Scientist: How does a nanobody grip a surface made largely of strands and loops, where aromatic and aliphatic side chains lie among charged ones? The target is a probable signal peptide protein from Ralstonia.

Target sequence: MKLYAFHRAGRIALIAGSLLAIGQSASSYAAASAPVVPEGYVYRDQLVANASAHCVSIDFKLLSGKTETRHFVDDSYVVLEAKNLGVHYKTANVTFYKSDTQCSGEVLKTKPDVDVSGRFIVFSTSDAS

Starting nanobody: QVQLQESGGGLVQAGGSLRLSCTTSGRTFSILLISWFRQAPGEEREFVGAIGWDDGDTDYADSVKGRFTISRDNAKNTFYLQMNSLKTEDTAVYYCAAFTPNPRNPNRFVRYWGQGTQVTVSS

Predicted complex (target, then binder):
Amino acid sequence: MKLYAFHRAGRIALIAGSLLAIGQSASSYAAASAPVVPEGYVYRDQLVANASAHCVSIDFKLLSGKTETRHFVDDSYVVLEAKNLGVHYKTANVTFYKSDTQCSGEVLKTKPDVDVSGRFIVFSTSDAS
Amino acid sequence: QVQLQESGGGLVQAGGSLRLSCTTSGRTFSILLISWFRQAPGEEREFVGAIGWDDGDTDYADSVKGRFTISRDNAKNTFYLQMNSLKTEDTAVYYCAAFTPNPRNPNRFVRYWGQGTQVTVSS
Repeated sequence: MKLYAFHRAGRIALIAGSLLAIGQSASSYAAASAPVVPEGYVYRDQLVANASAHCVSIDFKLLSGKTETRHFVDDSYVVLEAKNLGVHYKTANVTFYKSDTQCSGEVLKTKPDVDVSGRFIVFSTSDAS
Repeated sequence: QVQLQESGGGLVQAGGSLRLSCTTSGRTFSILLISWFRQAPGEEREFVGAIGWDDGDTDYADSVKGRFTISRDNAKNTFYLQMNSLKTEDTAVYYCAAFTPNPRNPNRFVRYWGQGTQVTVSS
């Protein structure tokens, strides 16, 4: 069986390396490579599933102070890998556009402080209403 | 195709508890997540929570955090929504759904829905 293809789905766990504190994994990946994540911030792989019938824009607030805007057309999903998005604040501004395929033009609704800290970020039609 | 069947709905007093079940069958190998939604009369369907098919991680809407819990049985084909501290605002038809990649366009998803089960919370 080609196990590497299955577990290569981008959600793999880690292994330890350098040392050794107790209560921490002894894995080098745990001690050396993890970024500092302050209170109110998250660093995790996430999945966004947009079922709202609208193009959705999320304005992630990065730890660096930069805003990282991501667009999600209706009926799409996107895996947001932590290593690519970075450490971001637990809430974000979210904009719903009238268009289902273009995150531009007429805005239907903007929601401040939407919780985007979860493993799944699922938009439904009730979010745009 | 994925088939889903909900069960366990009914009438319960406010403050009470109820457990819903969702049994999955069919071509389940591509499922990304199993989710619960609900719809009150005259409202749109609203996200309640989800569980990842491969990793079992869970997330919940703010309105139910701390009161509702999603779990999966040992055979991995039945999912539960445990609802505690129920409020009259929780009255709705509850649906389970499976999110899967669209085979014609893997960047998009297809949702498969169960038939829904009514939950009524009396005061």

Colleague: It has to cover the nonpolar groups while giving nearby charges and backbone a partner or access to water. Every structure and binding effect here is computed, not measured. Numbering runs sequentially along each chain, with no antibody scheme.

Scientist: What does F109L do in the binder's CDR3?

Colleague: It ranks level with the start and is not kept. Phe109 lies against target Ala49, Asn50, Ala51, Asp75, Ser76 and Tyr77. Leucine gives up Asn50 and Ala51 but retains the rest, including a backbone hydrogen bond with Asp75, so the ring appears dispensable.

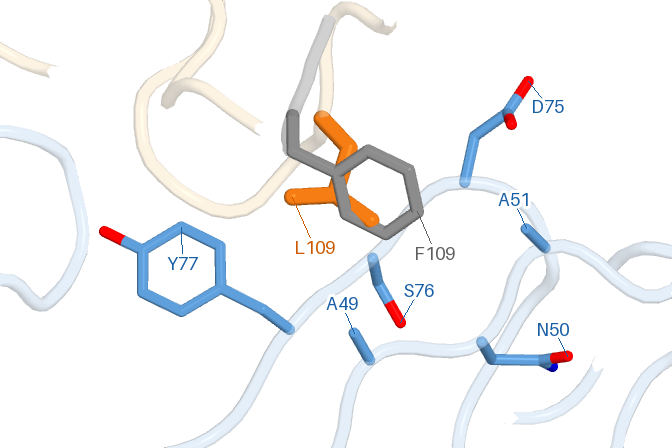
F109L is shown beside target Ala49, Asp75 and Tyr77, with the old side chain gray, the new one orange and target residues blue. Dashes in these pictures mark polar contacts in a single prediction; only those that persist from model to model count as bonds in the text.

Scientist: And F109V?

Colleague: Predicted affinity decreases. Valine preserves the backbone bond but touches only target Asp75 and Tyr77. Unlike leucine, it seems too short to reach Ala49 and Ser76.

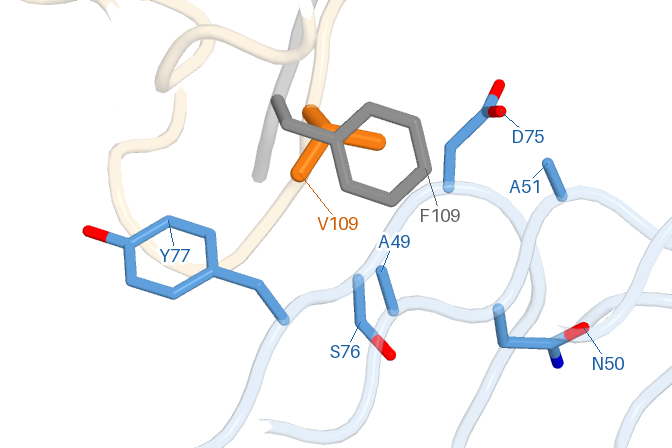
F109V is shown with target Ala49, Asp75, Ser76 and Tyr77.

Scientist: What about G52Y in CDR2?

Colleague: It ranks far lower than the start. Gly52 only grazes target Phe120, and the mutant cannot be placed reliably on the target. There may be no room for a ring where glycine sits.

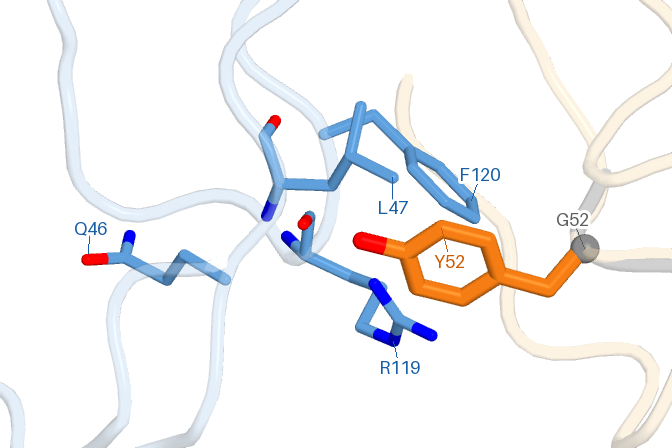
G52Y is laid onto the earlier design's pose, near target Leu47, Arg119 and Phe120.

Scientist: How does D55Y+D59L fare in the same loop?

Colleague: Predicted affinity is essentially unchanged, so the start remains the running best. Tyr55 rests against target Arg119 in place of a salt bridge. Leu59 trades contact with target Gly118 and hydrogen bonds to the Arg119 and Phe120 backbone for nonpolar contact with Phe120 and Val122. The pose shifts: binder Asp57 meets Phe120, Leu33 leaves it, and the framework releases target Ser126. Gains and losses may cancel.

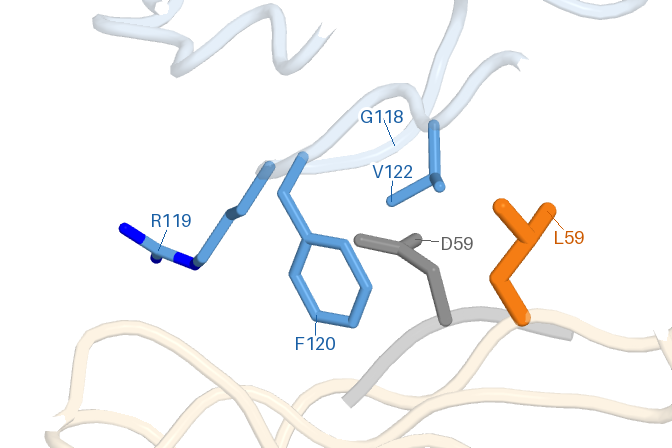
D59L appears with target Gly118, Arg119, Phe120 and Val122.

Scientist: What happens with N107G in CDR3?

Colleague: It outperforms the start in silico and becomes the running best. Glycine keeps asparagine's backbone hydrogen bond with target Tyr77, while binder Pro106 loses its own bond to that residue. The contacts don't explain the gain, though glycine's conformational freedom might ease strain in the loop.

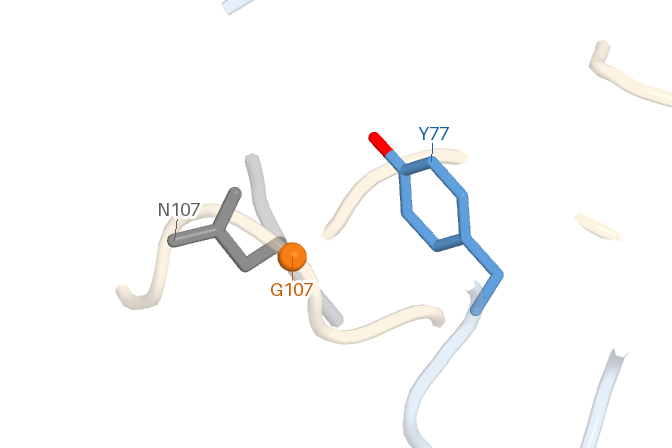
N107G is shown next to target Tyr77.

Scientist: On that background, what about L33N+D57Y, spanning CDR1 and CDR2?

Colleague: This mutant scores far below the running best, with no dependable bound structure. Leu33 had covered target Phe120, and Asp57 had formed salt bridges with target Arg8 and Arg119. Losing either the hydrophobic contact or the charge could be costly, but their effects can't be separated.

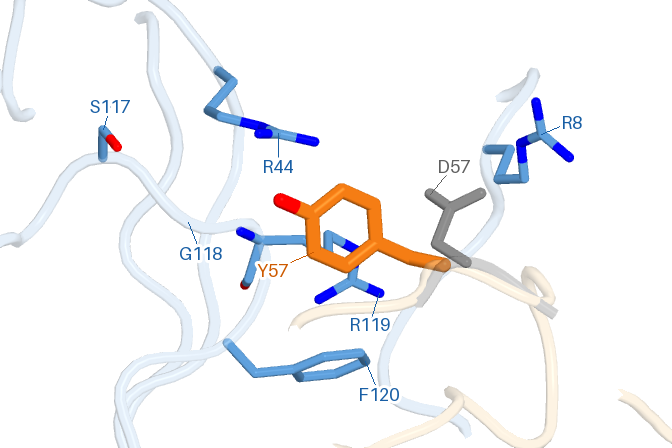
D57Y is overlaid on the earlier design's pose, near target Arg8, Arg119 and Phe120.

Scientist: And P103L in CDR3?

Colleague: It ranks about the same and is left behind. Neither residue touches the target consistently, which may be why. Binder Asp59 regains hydrogen bonds to the backbone of target Arg119 and Phe120, without evident benefit.

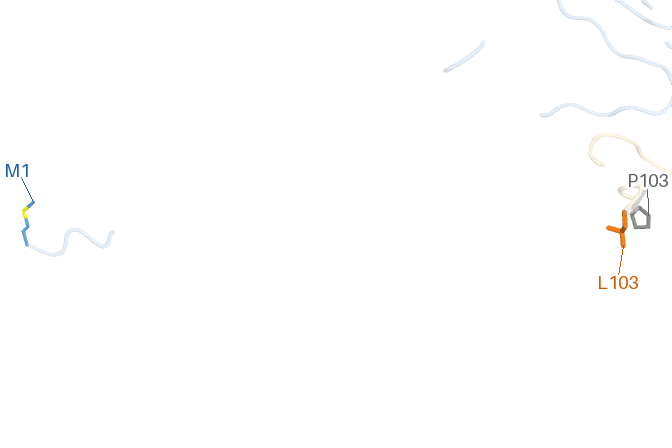
P103L is drawn with target Met1.

Scientist: What does G52K+D57Y do in CDR2?

Colleague: Predicted affinity decreases sharply. Both new side chains contact target Phe120, and Tyr57 still lies along Arg119, but the salt bridges to Arg8 and Arg119 disappear. Binder Asp59 also leaves target Gly118, while binder Arg45 gains a backbone bond to Thr125. Removing an acid and adding a base near arginines is plausibly unfavorable, as is crowding position 52.

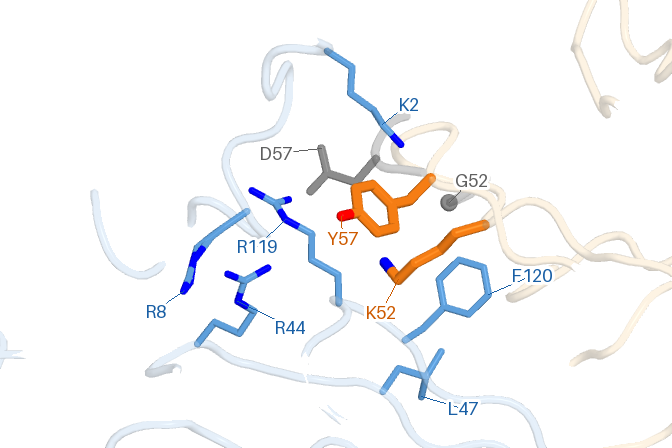
G52K+D57Y is shown among target Arg8, Arg119 and Phe120.

Scientist: How about D59Y+R108L, across CDR2 and CDR3?

Colleague: It is far inferior by the score, and its placement is uncertain. Asp59 had touched target Gly118 and Phe120. Arg108 had lain against target Asp75 and Ser76 and hydrogen bonded to the Asp74 and Asp75 backbone, which a leucine side chain cannot do. That loss, tyrosine's bulk, or both may be responsible.

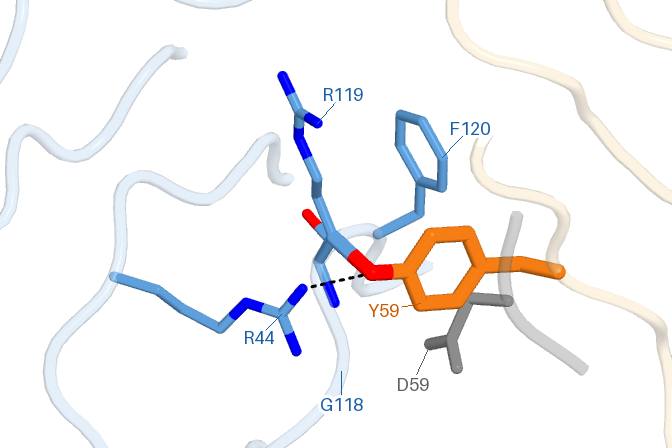
D59Y appears beside target Arg44, Gly118, Arg119 and Phe120.

Scientist: What comes of N105R+R111I in CDR3?

Colleague: Predicted affinity increases, and both substitutions join N107G in the running best. Position 105 has no lasting target contact before or after, and Ile111 only brushes target Ala51, against which Arg111 had rested. These contacts don't account for the improvement, and neither substitution can be credited alone.

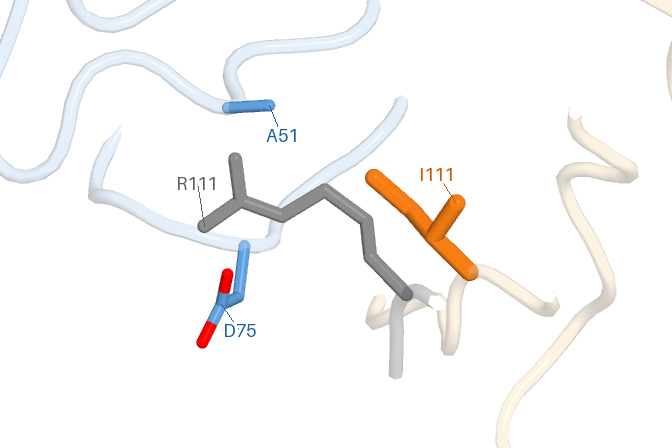
R111I is shown with target Ala51 and Asp75.

Scientist: And G52S in CDR2?

Colleague: It ranks lower than the running best, although serine makes fuller contact with target Phe120 than glycine does. Together with the tyrosine and lysine mutants, this suggests that even a small side chain crowds the site or disturbs the loop's shape.

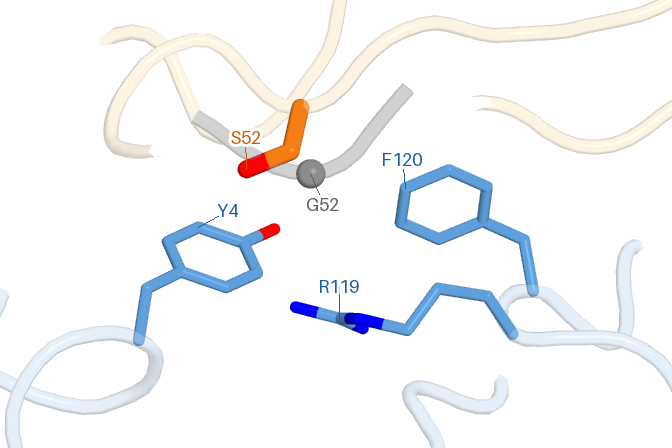
G52S is drawn near target Tyr4, Arg119 and Phe120.

Scientist: What about D54S+F109L, in CDR2 and CDR3?

Colleague: It roughly ties with the running best and is not adopted. Ser54 loses aspartate's faint contact with target Tyr4. Leu109 keeps the backbone bond and its contacts from target Asp75 to Tyr77, but lets go of Ala49 through Ala51. Binder Phe99 gains target Val122, and binder Arg108 stops resting on Asp75. Leucine again seems adequate at 109.

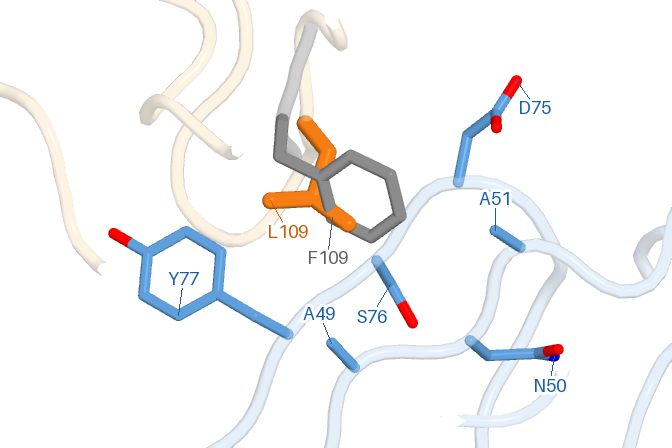
F109L appears with target Ala49 through Ala51 and Asp75 through Tyr77.

Scientist: How does W53L fare in CDR2?

Colleague: It underperforms in silico. Trp53 leans on target Tyr4, whereas leucine finds no stable partner, and binder Pro101 also loses target Tyr77. The large indole probably provides reach and may help position the neighboring loop.

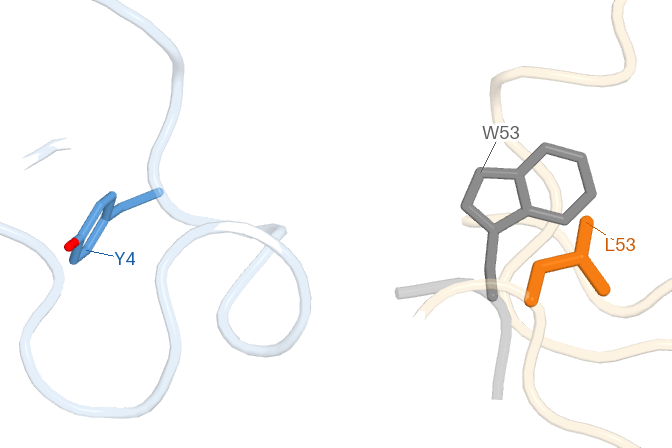
W53L is shown beside target Tyr4.

Scientist: And A50Y+D57W, also in CDR2?

Colleague: That mutant ranks far lower. Tyr50 keeps alanine's contact with target Phe120 and adds a hydrogen bond to its backbone. Trp57 lies against target Arg44 and Arg119 but forfeits the Arg119 salt bridge. The binder shifts, bringing its Asp59, instead of Asp62, near the like charge of target Asp115. The added contacts apparently cannot offset the lost charge pairing or the displacement.

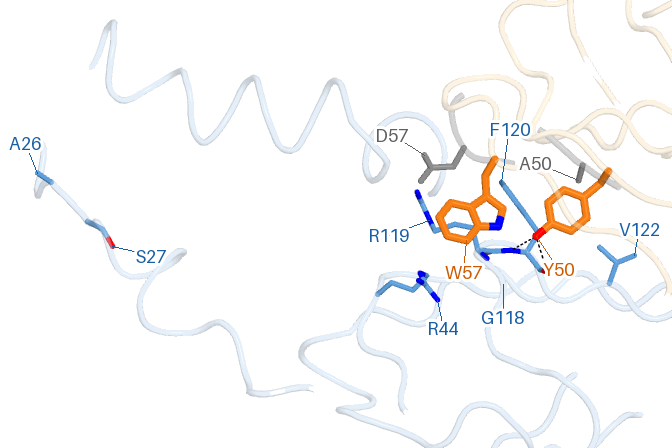
A50Y+D57W is drawn with target Arg44, Arg119, Phe120 and Val122.

Scientist: What does T58A+P101L do, in CDR2 and CDR3?

Colleague: It scores below the running best. Thr58 skims target Arg119 and Phe120, and alanine skims only Phe120. Leu101 contacts target Tyr77 as proline did, but the pose moves and binder Arg108 loses contact with target Asp75. Proline's rigidity may matter, though the threonine substitution could also contribute.

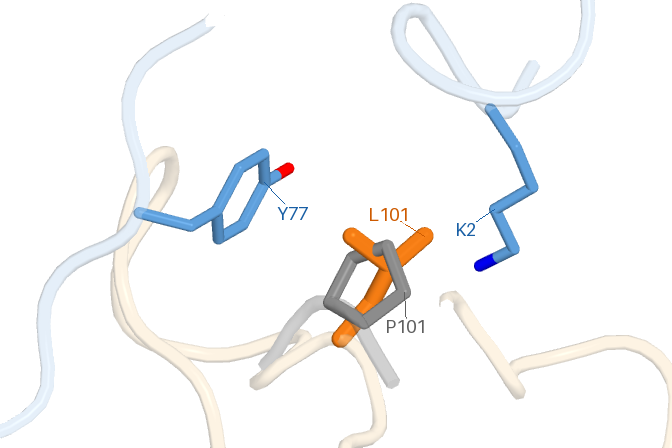
P101L is shown with target Lys2 and Tyr77.

Scientist: Which design comes out best overall?

Colleague: The one carrying N105R+N107G+R111I. It ranks far higher than the start, and its interface is predicted with confidence.

Final nanobody: QVQLQESGGGLVQAGGSLRLSCTTSGRTFSILLISWFRQAPGEEREFVGAIGWDDGDTDYADSVKGRFTISRDNAKNTFYLQMNSLKTEDTAVYYCAAFTPNPRRPGRFVIYWGQGTQVTVSS

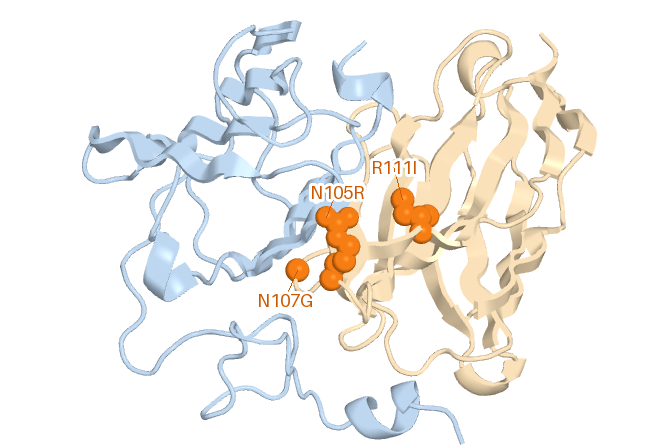
The whole final complex shows the target in pale blue, the binder in pale orange and the N105R+N107G+R111I side chains as orange spheres.

Scientist: So what does this target want from a binder?

Colleague: The predictions favor nonpolar cover for its aromatic residues: binder Leu33 and Ala50 on Phe120, Trp53 on Tyr4, and Leu32, Pro101 and Phe109 on Tyr77. Position 109 accepts phenylalanine or leucine, and its backbone pairs with the target's, as does that of 107, where glycine is preferred to asparagine. Arg105 and Ile111 are favored as a pair, for unclear reasons. The framework also takes part, with Phe47 on target Val122 and Lys65 paired with target Asp115, though neither is varied.

An acid at binder position 57, facing target Arg119, looks worth keeping: every mutant with an aromatic there ranks far lower, although each carries another substitution. The predictions argue against replacing Gly52, shrinking Trp53 to leucine or shortening 109 to valine, and extra contact around target Phe120 is no guarantee of higher predicted affinity.